# Side-chain substitutions in a minibinder against exodeoxyribonuclease 7 small subunit

The target was the exodeoxyribonuclease 7 small subunit from Pseudomonadota.

Target sequence: MAKSTRSRVGEFEKSLKELETIVEKMEAGDQPLETSLKDFERGMELARQCRDSLQKAELRVQELLEKADDAHDKSSEDEGS

Starting binder: SDAEERARQFRLARRADSIILALFRLIERMIRRTEREIREAEESGDEERAEELRRMLERHEELKREPDVLEPKVEREAREYAEAEAAA

The two are predicted to dock like this:
């Protein structure tokens, strides 16, 4: 039976999707404060897991910010577009 | 296909960073909402509710204080600048 080589990417995508769902719920703003606090605590744990996975894959958020700053911020510098 | 996988990972990392930033901003909204509800409870004389909300506010502030996720570099630099200005 071919074993899955790695589910790390699948776990990362699941965690990111759960985090997206939590943020969308909180942005809607219809939750009681207690529920929002629980969702935020869960979101912080998921965010930590996502950052750990990125570090192990040798991807750094700062590198991505530098590339985005380099590639697209220049073309939108003047506003109008 | 290594290049395709790296490009996908970069897009995922950018999405994660954007979502983490949104999460950080949402805690600020929750703090403000909690502060308003404390004021309303005090005005109605509902001291039990006001104490409950003050405990929630303390938990919000604890979570904000320890951002293991780290605030974005830009917000950190702005905070450091504001602290230096206030100290002068």
């Amino acid at each position: 039976m071919a074993k899955s080589t790695r589910s790390r990417v699948g776990e990362f995508e699941k965690s990111l999707k759960e985090l997206e769902t939590i943020v969308e719920k909180m942005e809607a703003g219809d939750q009681p404060l207690e529920t929002s606090l629980k969702d935020f605590e869960r979101g912080m744990e998921l965010a930590r897991q996502c950052r750990d996975s990125l570090q192990k894959a040798e991807l750094r958020v700062q590198e991505l910010l530098e590339k985005a700053d380099d590639a697209h911020d220049k073309s939108s510098e003047d506003e109008g577009s | 296909s290594d290049a395709e996988e790296r490009a996908r990972q970069f897009r995922l990392a950018r999405r994660a960073d954007s979502i983490i930033l949104a999460l950080f901003r949402l805690i600020e909204r929750m703090i403000r909402r909690t502060e308003r509800e404390i004021r309303e409870a005090e005005e109605s004389g509902d001291e039990e509710r006001a104490e409950e909300l003050r405990r929630m506010l303390e938990r919000h502030e604890e979570l904000k204080r320890e951002p293991d996720v780290l605030e974005p570099k830009v917000e950190r630099e702005a905070r450091e600048y504001a602290e230096a200005e206030a100290a002068a």

All structures and outcomes here were computed, not measured.

## 1. Candidate R14E

The R14E variant had a predicted affinity similar to that of the baseline, the best design so far, here the starting binder. Position 14, in the binder's first helix, made no lasting target contact as either arginine or glutamate, which probably explains why reversing its charge mattered little. Arg14 stayed.

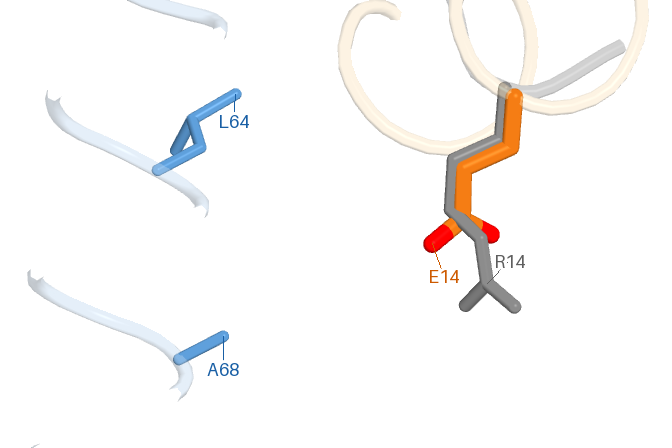
R14E with target Leu64 and Ala68, showing the old side chain in gray, the new one in orange and target residues in blue. Throughout, dashed lines are the polar contacts of just the one model drawn; the description keeps to bonds found in a majority of the models.

## 2. Candidate I27L

Given I27L, binding was expected to be essentially unaltered. Both side chains rested against target Phe40 from the first helix, and binder Met30 gained a contact with the same residue. The two isomers apparently offered this aromatic ring comparable nonpolar surfaces. The baseline kept Ile27.

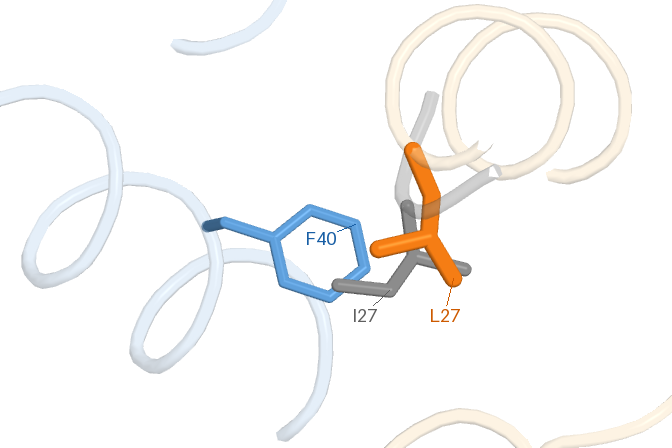
I27L with target Phe40, the old binder superimposed on the new pose.

## 3. Candidate Q9S

Against the baseline, Q9S tied on predicted affinity. Gln9, in the binder's first helix, only grazed target Ala57, and the shorter serine only grazed target Leu54. Neither polar side chain seemed to contribute much, and the substitution was set aside.

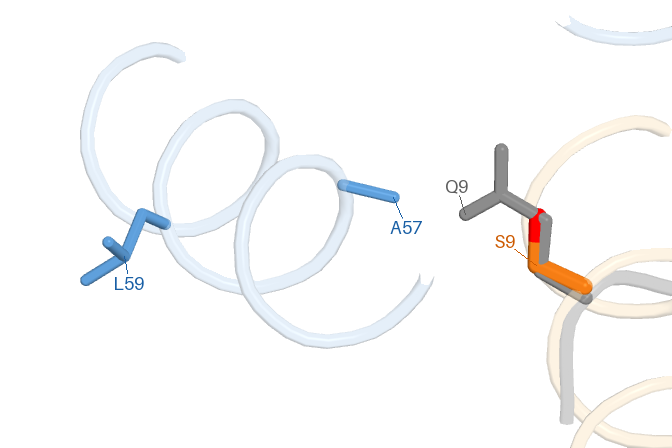
Q9S with target Ala57 and Leu59.

## 4. Candidate L12A

According to the structural model, L12A left binding about the same. Alanine at this first-helix position still lay against target Phe12, as leucine had, suggesting that the extra bulk was dispensable. Binder Leu12 was retained.

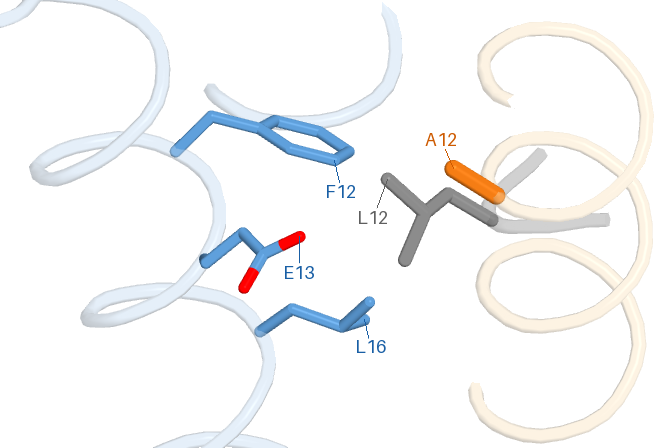
L12A with target Phe12, Glu13 and Leu16.

## 5. Candidate R29T

The computed outcome of R29T was flat for binding. Arg29, in the binder's first helix, had merely brushed target Glu27, so their opposite charges were probably worth little. Threonine had no consistent partner. Elsewhere, binder Met30 gained contact with target Phe40, while binder Leu23 lost target Met44. The baseline stood.

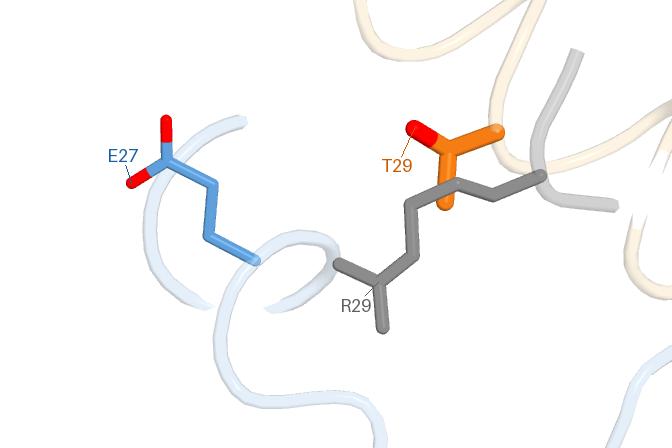
R29T with target Glu27.

## 6. Candidate D68T

For D68T, predicted affinity was similar to the baseline's. Asp68, in the binder's second helix, had no stable target contact, whereas Thr68 formed a backbone hydrogen bond to target Arg51. Such a bond may bring little net gain when it replaces bonds to water. The substitution was not kept.

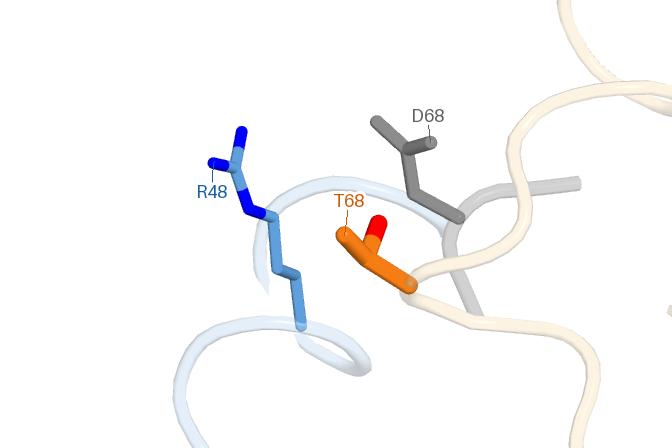
D68T with target Arg48.

## 7. Candidate H60F

With H60F, the model expected improved binding. His60, in the binder's second helix, had touched target Leu37. Phenylalanine kept that contact and also reached target Phe40, although binder Met30 lost target Ser36. A wholly nonpolar ring plausibly suited this hydrophobic patch better than polar histidine did, at least in this version of the binder. The candidate became the baseline.

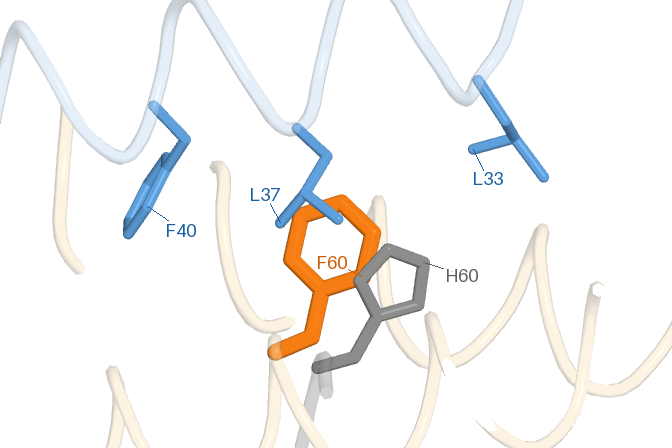
H60F with target Leu33, Leu37 and Phe40.

## 8. Candidate L23V

Against the baseline, L23V lost on predicted affinity. From the binder's first helix, Leu23 had spanned target Leu19, Val23 and Phe40, but valine reached only Phe40. A salt bridge from binder Arg8 to target Glu13 also disappeared. Valine is hydrophobic too, but it was probably too short to fill this space, and its branching near the backbone suits helices less well. Leucine stayed.

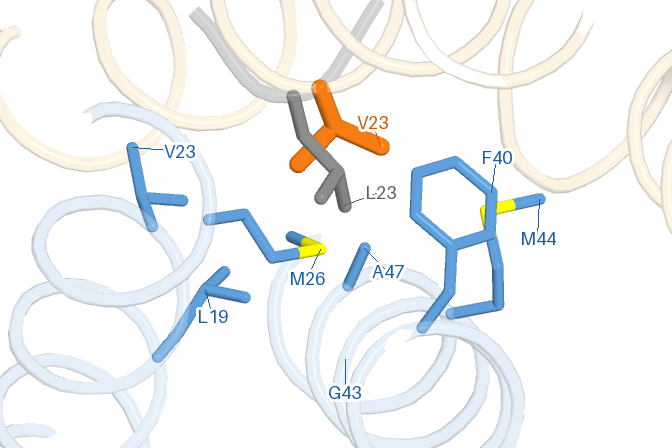
L23V with target Leu19, Val23, Met26, Phe40, Gly43, Met44 and Ala47.

## 9. Candidate L63K

In the structural model, L63K decreased binding. Leu63, in the binder's second helix, had leaned on target Glu41. Lysine formed no salt bridge with that acid and lay against target Phe40 instead, where a charge beside nonpolar surface may have been costly. Binder Ile20 also lost target Arg51, and binder Arg33 lost both its hydrogen bond to the backbone of target Gln31 and its contact with target Leu33. The substitution was dropped.

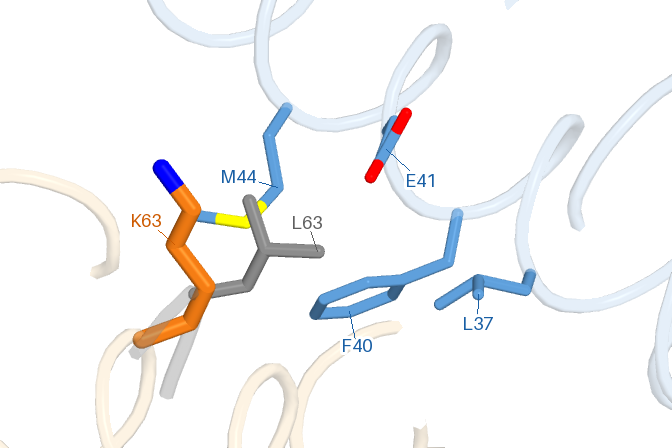
L63K with target Leu37, Phe40, Glu41 and Met44.

## 10. Candidate P67A

The computed effect of P67A was positive for binding. Pro67, in the binder's second helix, had made no lasting target contact, whereas alanine settled against target Met44. Binder Ala16, Phe24 and Phe60 gained contacts with target Leu16, Met44 and Leu33, respectively, while binder Ile20 lost target Arg51.

Proline lacks the backbone hydrogen needed for regular helical bonding, so replacing it may have let both helices sit better on the target. Ala67 joined Phe60 in the baseline.

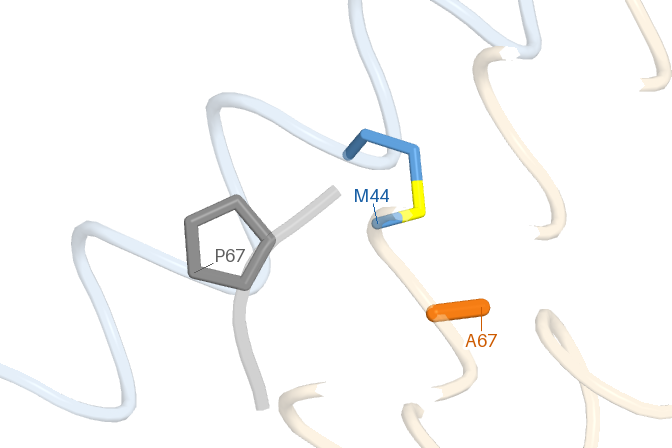
P67A with target Met44, the old binder superimposed on the new pose.

## 11. Candidate E52R

The E52R variant had a modelled affinity close to the baseline's. Glu52, in the binder's second helix, had sat near the like charge of target Glu34. Arginine removed that pairing but found no steady partner, and binder Arg49 lost its salt bridge to the same glutamate. The two effects may have cancelled. Glu52 remained.

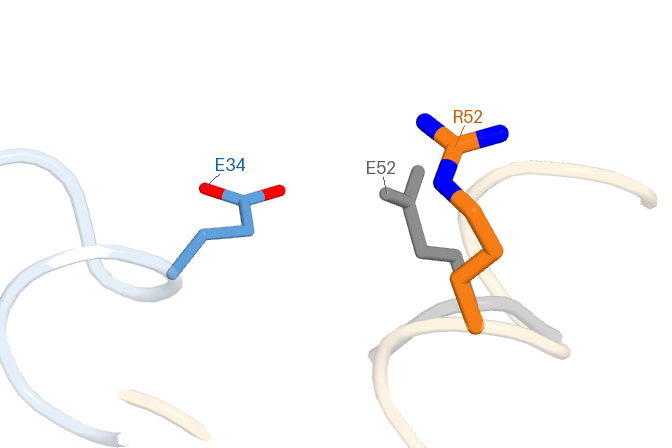
E52R with target Glu34.

## 12. Candidate F60H

Given the reversion F60H, predicted binding was about unchanged. Histidine held on to target Leu37 but lost target Leu33, while binder Met30 regained target Ser36. Phenylalanine's earlier advantage thus seemed to depend on context: in the Ala67 baseline it was no longer reaching target Phe40, which may explain the tie. The baseline kept Phe60.

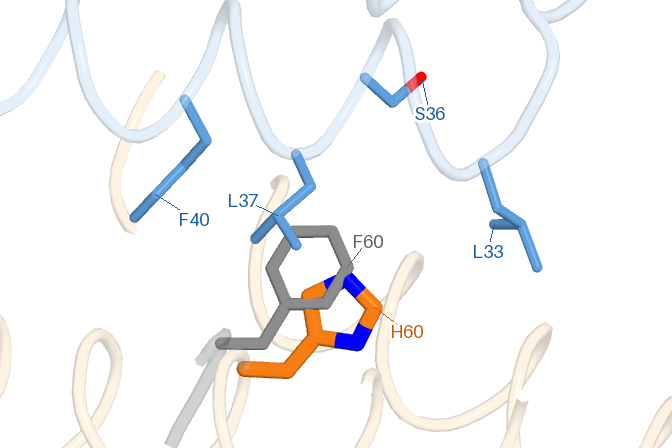
F60H with target Leu33, Ser36, Leu37 and Phe40.

## 13. Candidate F24M

Against the baseline, F24M lost heavily on predicted affinity. Phe24, in the binder's first helix, had pressed against target Met44, whereas methionine made no persistent contact. Binder Ala16 lost target Phe12 and Leu16, and binder Ile20 lost target Ala47. Binder Leu70 gained packing with target Arg48 and a backbone hydrogen bond to target Arg51, evidently too little to compensate. The rigid ring may have braced the first helix in a way that flexible methionine could not. Phe24 stayed.

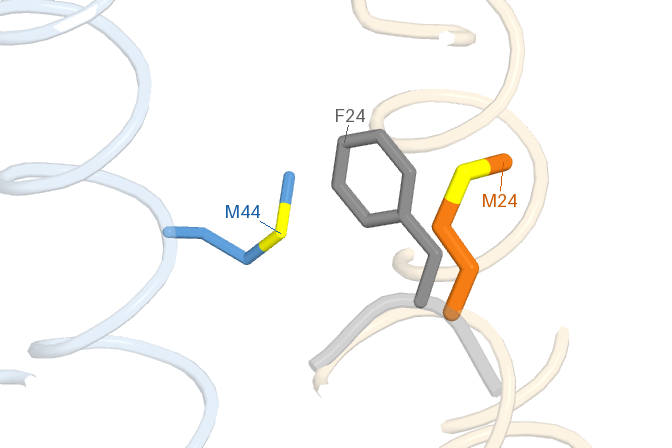
F24M with target Met44.

## 14. Candidate D17F

According to the model, D17F increased binding. Asp17, in the binder's first helix, had only skimmed target Leu54, while phenylalanine packed against it. Binder Glu77 also gained contact with target Arg51 and a hydrogen bond to target Gln55, and binder Tyr81 hydrogen-bonded to the backbone of target Leu54. The ring probably matched the leucine better than a carboxylate had, and may have helped seat the binder's C-terminal end. Phe17 was carried forward.

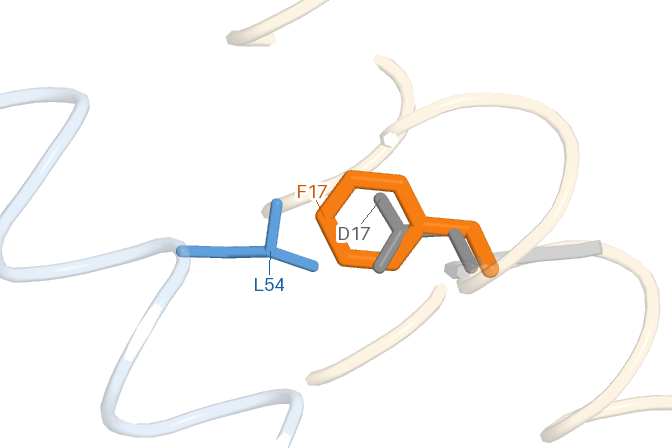
D17F with target Leu54.

## 15. Candidate E37V

Computed against the baseline, E37V was neutral for binding. Glu37, in the binder's first helix, had scarcely reached target Leu33, and valine made fuller contact. However, binder Phe60 lost that same leucine, while binder Leu12 gained target Phe12. Hydrophobic contact seemed mostly to have been redistributed, and Glu37 was retained.

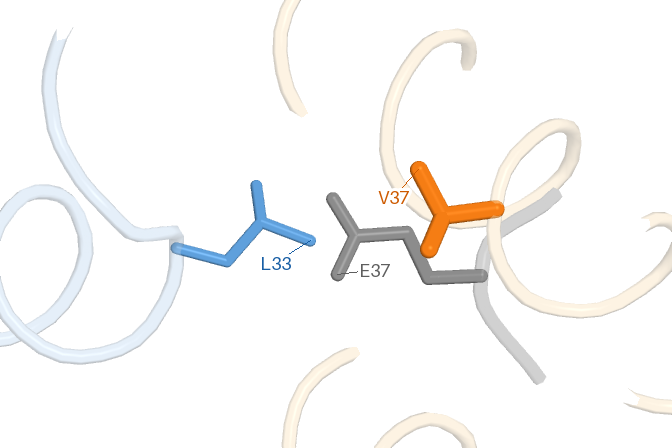
E37V with target Leu33.

## 16. Candidate E66D

For E66D, predicted affinity was similar to the baseline's. Glu66, in the binder's second helix, had rested on target Met44 and formed a salt bridge with target Arg48. The shorter aspartate hardly reached either, so the contacts did not explain the tie. Glu66 stayed.

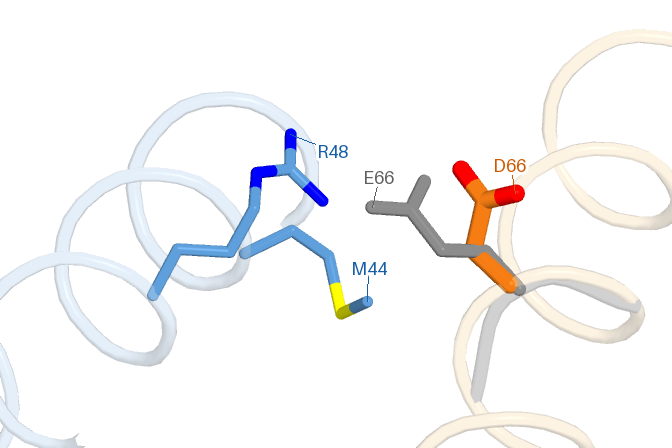
E66D with target Met44 and Arg48.

## The best design and what the predictions favored

The best design carried D17F, H60F and P67A, and its predicted binding was far better than that of the starting binder.

Final binder: SDAEERARQFRLARRAFSIILALFRLIERMIRRTEREIREAEESGDEERAEELRRMLERFEELKREADVLEPKVEREAREYAEAEAAA

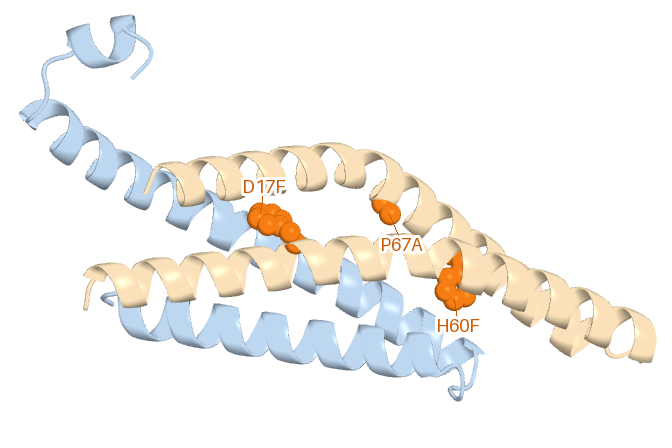
The final complex, with the target in pale blue, the binder in pale orange and the side chains from D17F, H60F and P67A as orange spheres.

The predictions favored a broad hydrophobic face laid against the target's helices. On the binder's first helix, that meant phenylalanine at 17 for target Leu54, the reach of leucine at 23 for target Val23 and Phe40, and especially phenylalanine at 24 for target Met44. Either isoleucine or leucine served at 27.

On the binder's second helix, they favored leucine at 63 beside target Phe40 and Glu41, and alanine over proline at 67, perhaps for helix shape, since its direct contact did not persist in the final model. Phenylalanine at 60 covered target Leu33 and Leu37, though histidine did about as well once Ala67 was present.

Polar contacts surrounded this face, including binder Arg33 with the backbone of target Gln31, and binder Glu77 with target Arg51 and Gln55, but these were not tested individually. Changing the charge at binder positions 14, 29, 37, 52 or 68 brought no predicted gain. The changes to avoid, by these predictions, were shortening binder Leu23, putting a charged lysine at 63 and, above all, trading the ring of Phe24 for a flexible methionine.